# Antibody variants against organic hydroperoxide resistance protein

A glutamate projected from a helix in the binding site on this bacterial target, its charged tip flanked by nonpolar side chains. The binder was an antibody Fv. All structures and outcomes below came from computation, and none was checked by experiment.

Target sequence: MKTVYTAVVLARGGREGSVSSDDGLLSSELRSPEAAGGTGGATNPEQLFAAAYAASFEATMRSIARLWSKPFEDLEVRALVSLNLTDDEKYVLSIELRGRVAGLPTAECYALMHAAHAVCPYSNATRENIDVKLVAESAAARDSA

Starting binder: VH: QVQLQESGAEVMKPGASVKISCKATGYKVKYAVMEWVKQRPGHGLEWIGEIIVEQDATYYNEKFKGKATFTADTSSNTAYMQLSSLTSEDSAVYYCARFTILDTYWGQGTTLTVSS VL: DIELTQSPATLSVTPGDSVSLSCRASQSVKNFLHWYQQKSHESPRLLIKYASDRASGIPSRFSGSGSGTDFTLSINSVETEDFGMYFCQQTFTDEKTFGGGTKLEIK

A model of the two together, with the target as the first chain:
């Protein structure tokens, strides 16, 4: 196994604290969301995980589409990361990835997402542990983004 | 190896219904885009529709709306197509096929004969 | 829906000949066009996916080309096992469609 890249992020102060990368490119306050009884107004660990997974999955879908000469114009991934409380009072995540490709039928979009799910680093990290649901969204033709 | 095994040949009377099964081995049907295709003797291939099993989404050729219904059972790893209100026009070979970005895998076909 | 017109309807050739089969779409399907072979009493077999991508295990004598509305399946040096029906399919729209087929037969 060969390491290609290592990101370093410092977290302080818990869920009402902050995160910062050692290169300064990621810096944010953390606040619990209002829906969970917090003050809101800043990001949280669930949003940061959703952003990472969505970005990685979207990039993976693009790479696969280009590898098989599959055209696309507007490709989007929305990651829904839920923080759940089980009956035995454990916190666990569940994930839904929603993919949308302008002008592509849902079955083609699903096939692309499934291929991406097989190789995406975050999919590999969550496999056999977190149920990750793939949802291909039907998209009408859209204006240029 | 990925394989799709369809149910055996059926002989039915007009007005009846039939349920054709498509059992998958070598992968989980939960992750399938399963296509259904009709071929009458001496005719080409006619797309009936598909199911995206994970999101329970079904899409039908207009000609088969009300005729065909797709379901899947992930516990038995099997997809199904039900054909209702059978007529002689429904006599054909019916294929299931799994669509992926790299390949399409076909079942062996199910011959349906509708006769009075 | 999108009509796919295959031509010729029948193509009679001698083994060793090279042939081209045509599939024309009524409107653009970009490269979402696939080719299948079907021998008598058998299921269809995928040959080419996305206009030009040869499926696993398909001999290199099969190749696909085209985009938009005009597509070609080429068979370089036809072998006796290649005789049968050939179908194109588009998957660009929600309602997928097949072409009417081309029969490749021995001359």
């Amino acid at each position: 196994m060969k390491t290609v890249y290592t990101a370093v992020v410092l977290a302080r102060g818990g869920r009402e604290g902050s995160v910062s990368s050692d290169d300064g490119l990621l810096s944010s306050e953390l606040r619990s969301p209002e829906a969970a009884g917090g003050t809101g107004g800043a990001t949280n660990p669930e949003q940061l995980f959703a952003a990472a997974y969505a970005a990685s999955f979207e990039a993976t879908m693009r790479s696969i589409a280009r590898l098989w000469s599959k055209p696309f114009e507007d490709l989007e991934v929305r990651a829904l990361v839920s923080l759940n409380l089980t009956d035995d009072e454990k916190y666990v995540l569940s994930i839904e990835l929603r993919g949308r490709v302008a002008g592509l039928p849902t079955a083609e979009c699903y096939a692309l997402m499934h291929a991406a799910h097989a190789v995406c680093p975050y999919s590999n990290a969550t496999r056999e542990n977190i149920d990750v649901k793939l949802v291909a969204e039907s998209a009408a033709a859209r204006d240029s983004a | 190896q990925v394989q799709l095994q369809e149910s055996g040949a059926e002989v039915m009377k007009p007005g009846a219904s039939v349920k054709i099964s498509c059992k998958a081995t070598g992968y989980k049907v939960k992750y399938a885009v399963m296509e259904w295709v009709k071929q009458r003797p001496g005719h080409g291939l006619e797309w009936i529709g598909e199911i995206i099993v994970e999101q329970d989404a079904t899409y039908y050729n207009e000609k088969f709306k009300g005729k065909a219904t797709f379901t899947a059972d992930t516990s038995s790893n099997t997809a199904y197509m039900q054909l209702s209100s059978l007529t002689s026009e429904d006599s054909a070979v019916y294929y299931c096929a799994r669509f992926t970005i790299l390949d399409t895998y076909w079942g062996q076909g199910t011959t349906l004969t509708v006769s009075s | 829906d999108i009509e796919l017109t295959q031509s010729p309807a029948t193509l009679s050739v001698t083994p060793g000949d090279s042939v081209s089969l045509s599939c024309r779409a009524s409107q653009s399907v970009k490269n979402f066009l696939h080719w299948y072979q079907q021998k008598s009493h058998e299921s269809p077999r995928l040959l080419i996916k996305y206009a030009s991508d040869r499926a696993s295990g398909i001999p290199s004598r099969f190749s696909g080309s085209g985009s938009g509305t005009d597509f070609t399946l080429s068979i370089n040096s036809v072998e006796t096992e290649d005789f049968g029906m050939y179908f194109c399919q588009q998957t660009f729209t929600d309602e997928k469609t097949f072409g009417g087929g081309t029969k490749l037969e021995i001359k």

Numbering runs sequentially along each chain. Binder residues are marked heavy or light, and unmarked residues are the target's. Initially, light Y50 and light T91 hydrogen-bonded to that glutamate, E108, while heavy CDR-H2 reached the strand around L134. The starting design served as the first lead.

## Heavy Y31->I + heavy Q55->V + heavy R98->D

This triple swap sent predicted binding sharply downward. Heavy Y31 had rested against H114, heavy R98 had grazed it, and heavy Q55 had touched V135 and hydrogen-bonded to the A136 backbone. Valine has no polar side-chain group for such a bond, but the mutant could not be placed reliably, leaving the cause unresolved.

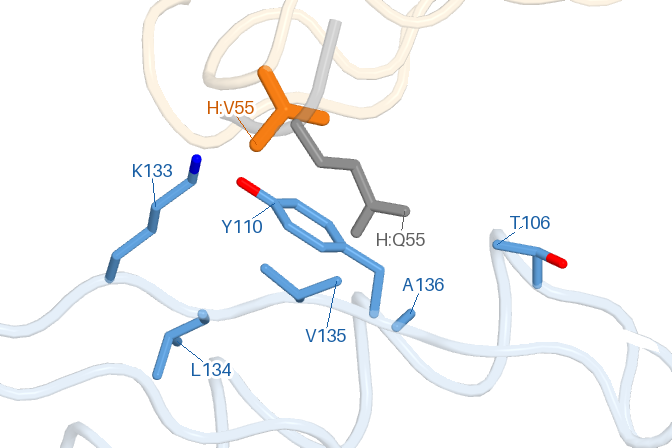
Heavy Q55->V near V135 and A136, with the old side chain gray, the new one orange and target residues blue. Only one of the repeated predictions is pictured each time, with dashes for its possible hydrogen bonds; the text follows the consensus of the predictions, so the two can differ.

## Heavy Y31->D + heavy Y59->S + light T91->S

Set against the current lead, this mutant was a stronger predicted binder. Heavy D31 still met H114, and light S91 in CDR-L3 preserved a hydroxyl for bonding to E108. Heavy S59 gave up the tyrosine's hydrogen bond to T106, and the salt bridge from heavy K30 to D131 disappeared. These contacts did not explain the gain. All three swaps were carried forward.

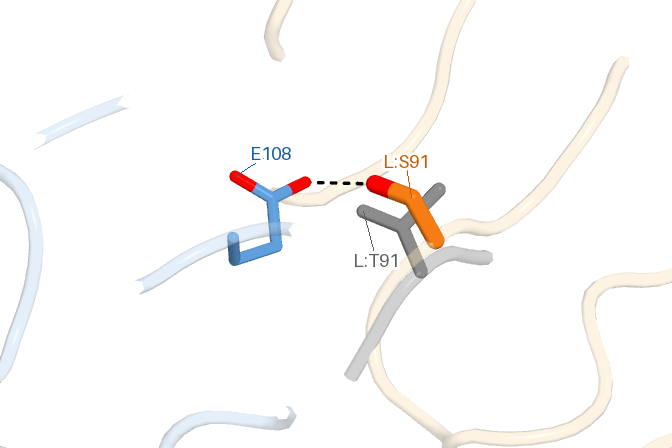
Light T91->S beside E108.

## Light S91->M

Built from the current lead, light S91->M was modelled as the weaker binder. Methionine lost the hydrogen bond to E108 and only brushed it and P105. A new salt bridge from light K30 to E73 did not compensate, suggesting that the carboxylate favored a small hydroxyl-bearing neighbor.

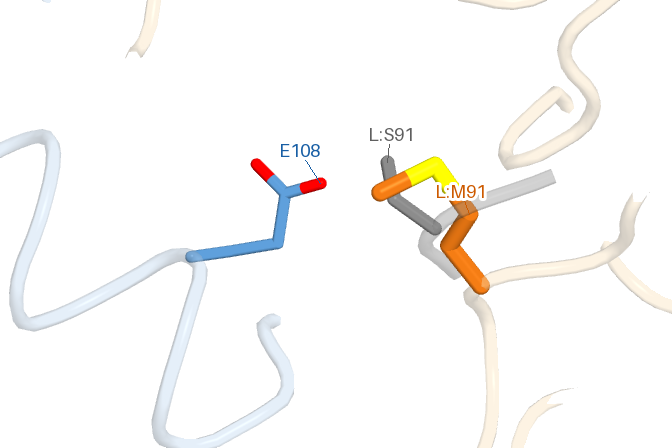
Light S91->M beside E108.

## Heavy I101->L

Heavy I101->L moved predicted binding upward. In CDR-H3, isoleucine had touched W68, K70, L112 and A115, whereas leucine retained only W68 and A115. Moving the branch away from the backbone may have suited this largely nonpolar patch, though the contacts alone showed no advantage. The swap was kept.

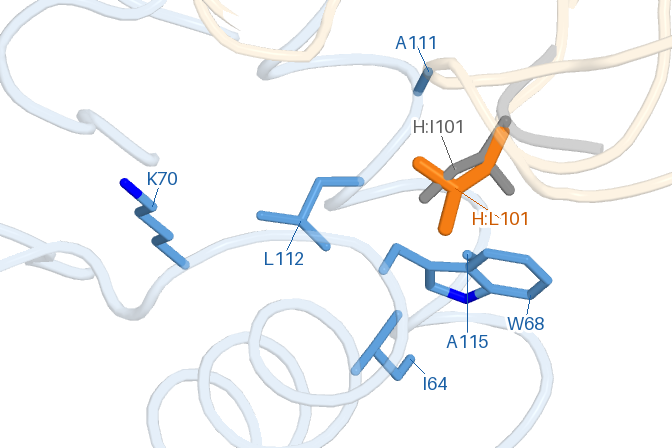
Heavy I101->L among W68, K70, L112 and A115.

## Heavy D31->N + heavy F99->L + light Y50->K

Compared with the current lead, this mutant was predicted to bind far more weakly. Heavy N31 stayed against H114, but heavy L99 scarcely reached E108, which phenylalanine had covered. Despite its complementary charge, light K50 formed no salt bridge to E108 and merely skimmed L67, W68 and S69. Both light Y50's and light S91's hydrogen bonds to the glutamate were gone, a likely source of the decline.

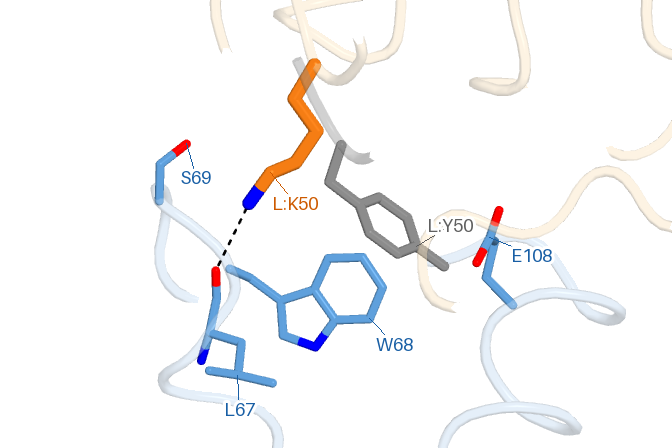
Light Y50->K near L67, W68, S69 and E108.

## Heavy V33->T + heavy L102->M + light F32->D

Derived from the current lead, this combination was much the weaker binder in the model. Heavy T33 loosened valine's contact with Y110, while heavy M102 still met W68. In CDR-L1, light F32 had lain against F72, L104 and E108. Its replacement gained a salt bridge to K70 but put negative charge near E108, probably adding repulsion to the loss of nonpolar packing.

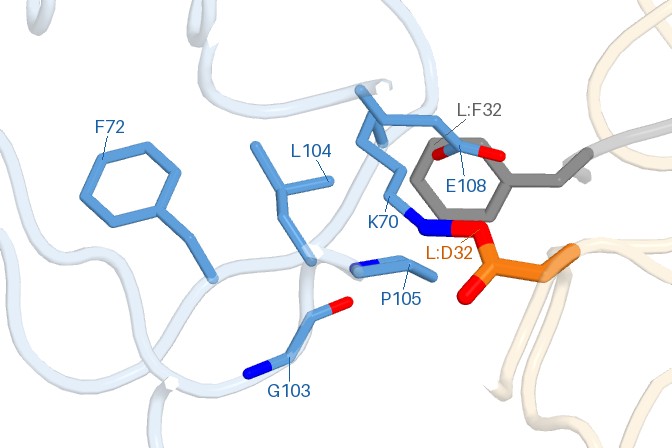
Light F32->D near K70, F72, L104 and E108.

## Heavy K30->V + light F32->W + light Y50->R

Predicted binding fell steeply with these swaps. Heavy V30 gained a backbone hydrogen bond to Y110, and light W32 kept L104 and E108 while trading F72 for K70. Light R50 lost the tyrosine's bond to E108 and only grazed W68. As with lysine, positive charge did not reproduce the tyrosine's contacts, although its share of the loss was not isolated.

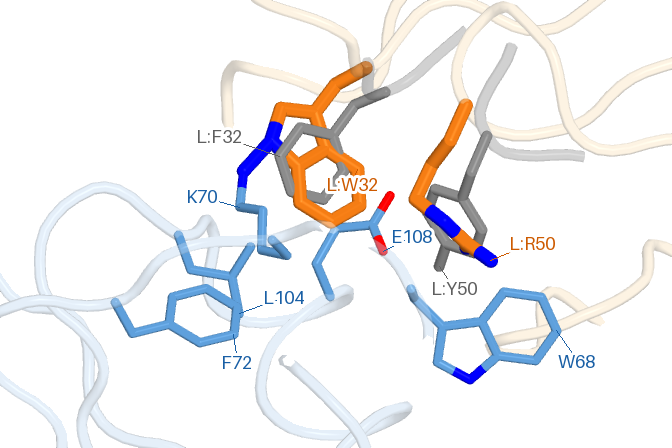
Light F32->W + light Y50->R near W68, K70, L104 and E108.

## Light F32->W + light D53->A + light F92->Y

Against the current lead, this mutant was a far weaker predicted binder. Light A53 maintained contact with W68, and light Y92 remained peripheral at P105. Light W32 held L104 but lost F72 and E108. Tryptophan had now appeared in two poor combinations, hinting that its larger ring fitted less well than phenylalanine's.

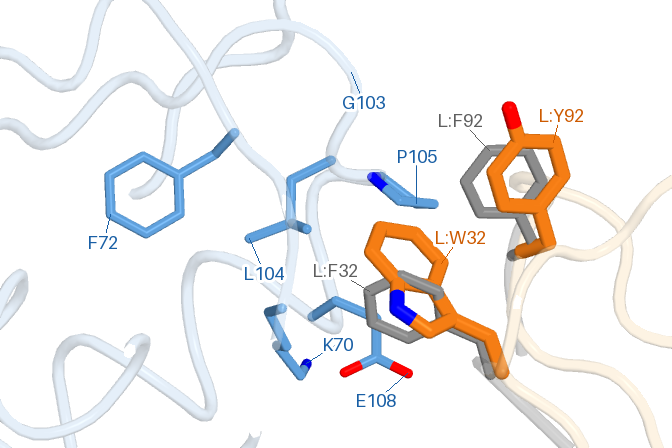
Light F32->W + light F92->Y near F72, L104, P105 and E108.

## Heavy V33->I + heavy F99->Y + heavy D103->N

Made from the current lead, this mutant was computed to be the stronger binder. The extra carbon of heavy I33 extended its CDR-H1 contact from Y110 to A107 and A111. Heavy Y99 kept a ring against E108 and added a hydrogen bond to it. Heavy residue 103 had no stable target contact before or after. Fuller packing and the new bond plausibly both helped, and all three swaps were retained.

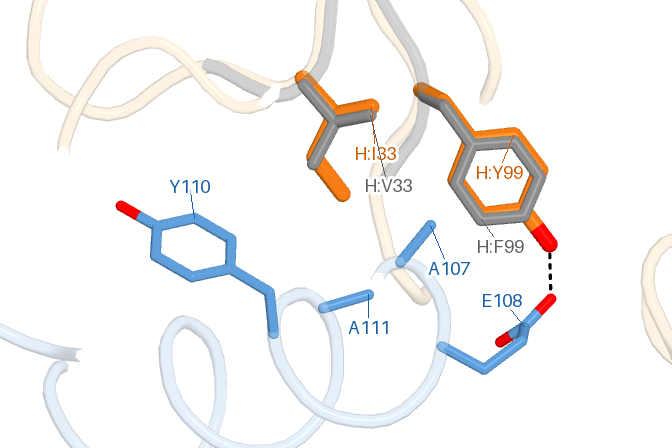
Heavy V33->I + heavy F99->Y near A107, E108, Y110 and A111.

## Light K30->N

Light K30->N left predicted binding about level. Lysine had touched the similarly charged K70, whereas asparagine hydrogen-bonded to S69. Relieving the apparent repulsion brought no clear benefit, perhaps because this loop contact mattered little. The current lead kept its lysine.

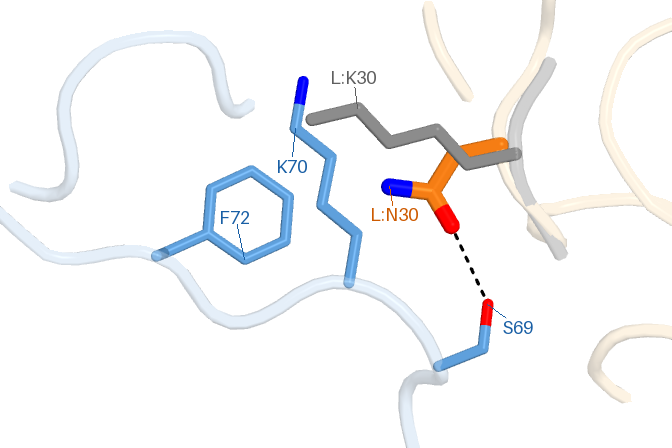
Light K30->N near S69 and K70.

## Heavy I33->W + heavy E54->F + light F92->W

Relative to the current lead, this mutant was predicted to bind much more weakly. No dependable bound structure emerged. Tryptophan may have crowded the helix where heavy I33 had fitted, and phenylalanine lacked the carboxylate of heavy E54, which had hydrogen-bonded to Y110 and the L134 backbone. Light F92 had only skimmed G103 and P105.

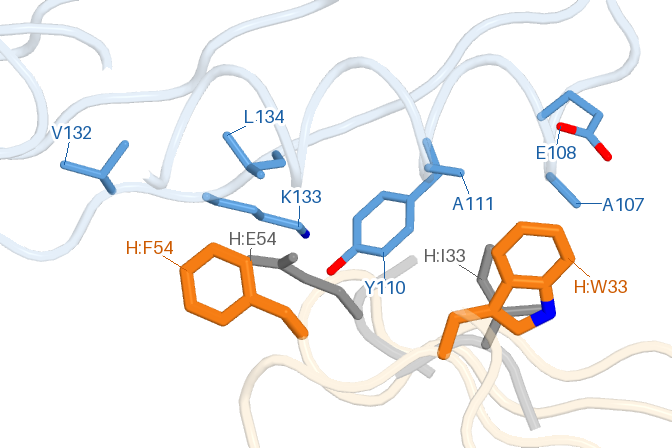
Heavy E54->F + heavy I33->W near A107, Y110, A111 and L134.

## Heavy I52->F

Introduced into the current lead, heavy I52->F gave a far weaker predicted binder. The ring touched the same T106, A107 and Y110 as isoleucine, but its neighbors suffered. Heavy E54 lost its bond and packing with Y110, and heavy I33 lost A111. The added bulk apparently disturbed the fit along the helix.

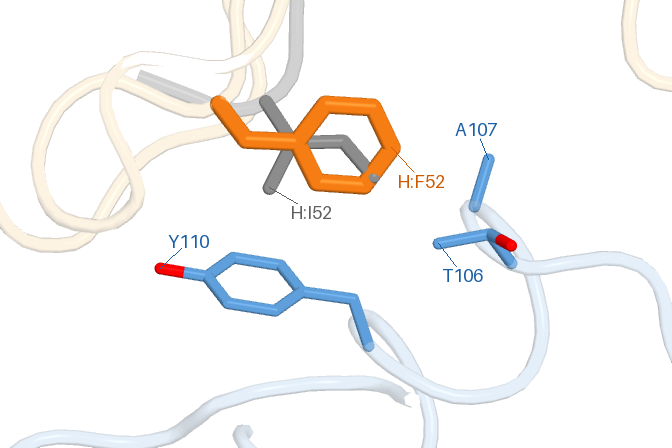
Heavy I52->F against T106, A107 and Y110.

## Heavy Q55->L + light S91->K + light K96->I

These swaps drove modelled binding sharply down. Heavy L55 touched Y110 and V135 but lost the bond to the A136 backbone. Light K91 forfeited serine's bond to E108 without forming a salt bridge, and light I96 lost a faint contact with A107. Either missing bond could have contributed.

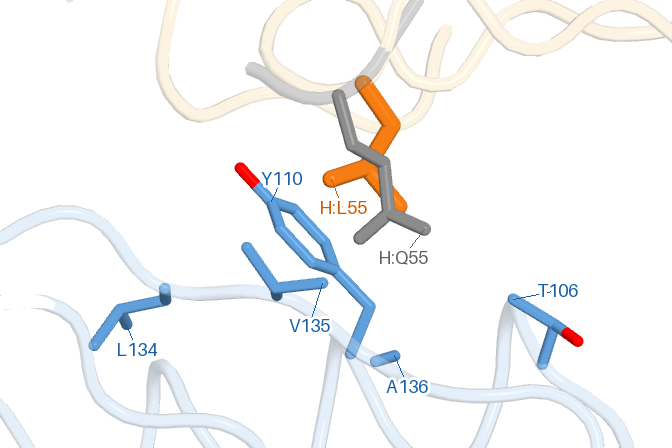
Heavy Q55->L near Y110, V135 and A136.

## Heavy Y99->L + light F32->I + light F92->M

Measured against the current lead in the model, this mutant was a much weaker binder. Heavy L99 lost steady contact with the target, including tyrosine's bond to E108. Light I32 still touched E108 but no longer W68 or L104, and light M92 stayed marginal. The smaller aliphatic side chains seemingly lacked the reach of the two rings around E108.

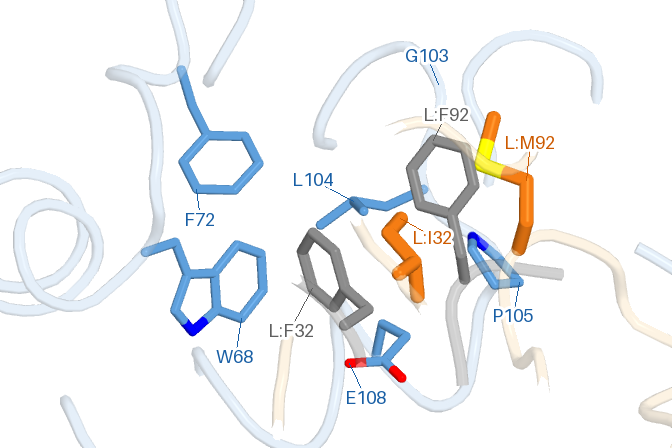
Light F32->I + light F92->M near W68, L104, P105 and E108.

## Heavy D31->Y + heavy Q55->D + light S91->V

Built on the current lead, this mutant was expected to be the weaker binder. Heavy Y31 only brushed H114 and Y110, while heavy D55 preserved both the V135 contact and the A136 backbone bond. Light V91 touched E108 but could not hydrogen-bond to it, consistent with a preference for a hydroxyl there.

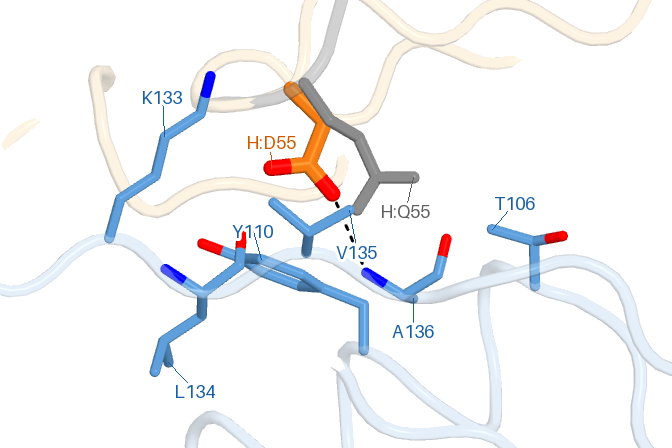
Heavy Q55->D near V135 and A136.

## Heavy D31->N + heavy Y99->F + light F92->G

Predicted binding went down with this combination. Heavy N31 made looser contact with H114, and light G92 remained at the fringe near P105. Heavy F99 kept its ring against E108 but lost the hydrogen bond, which supported a role for the tyrosine hydroxyl without isolating it.

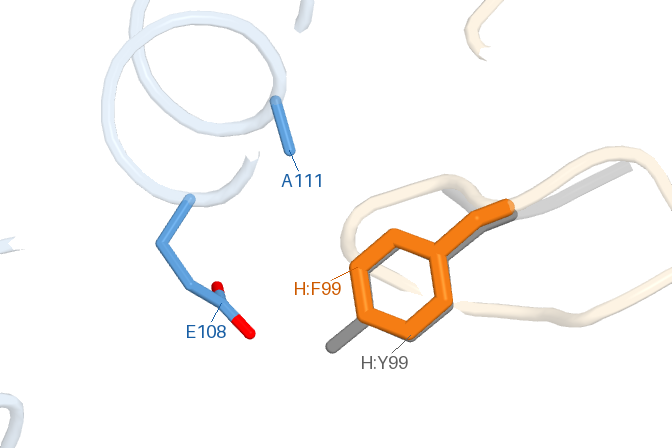
Heavy Y99->F near E108 and A111.

## The resulting design

The best design combined heavy Y31->D + heavy V33->I + heavy Y59->S + heavy F99->Y + heavy I101->L + heavy D103->N + light T91->S. It was predicted to bind far better than the start, with a confidently modelled interface.

Final binder: VH: QVQLQESGAEVMKPGASVKISCKATGYKVKDAIMEWVKQRPGHGLEWIGEIIVEQDATSYNEKFKGKATFTADTSSNTAYMQLSSLTSEDSAVYYCARYTLLNTYWGQGTTLTVSS VL: DIELTQSPATLSVTPGDSVSLSCRASQSVKNFLHWYQQKSHESPRLLIKYASDRASGIPSRFSGSGSGTDFTLSINSVETEDFGMYFCQQSFTDEKTFGGGTKLEIK

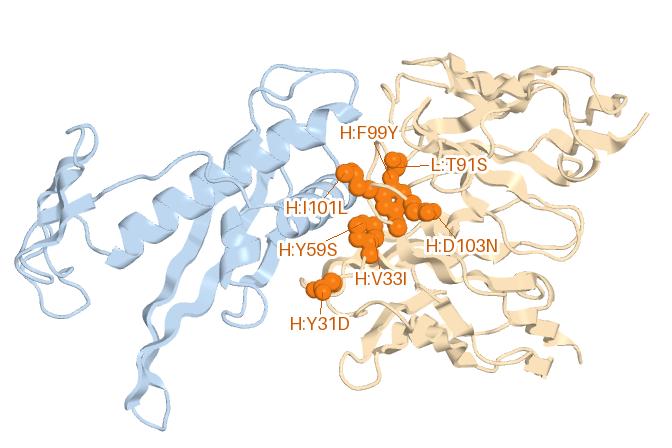
The whole final complex, with the target pale blue, the binder pale orange and side chains differing from the start as orange spheres.

## What the predictions favored

The predictions favored surrounding E108 with neutral hydroxyl donors at heavy Y99, light Y50 and light S91, alongside the ring of light F32. Medium-sized aliphatic side chains suited the helices, with heavy I33 and heavy I52 around A107 and Y110, and heavy L101 against L67, A111 and A115. Polar heavy E54 and heavy Q55 bonded to the backbone at L134 and A136, and heavy D31 met H114.

The clearest changes to avoid, each tested alone, were phenylalanine at heavy 52 and methionine at light 91. Evidence from combined swaps also argued against basic residues in place of E108's hydroxyl partners, leucine at heavy 99, nonpolar residues at heavy 54 or 55, and aspartate, isoleucine or tryptophan at light 32.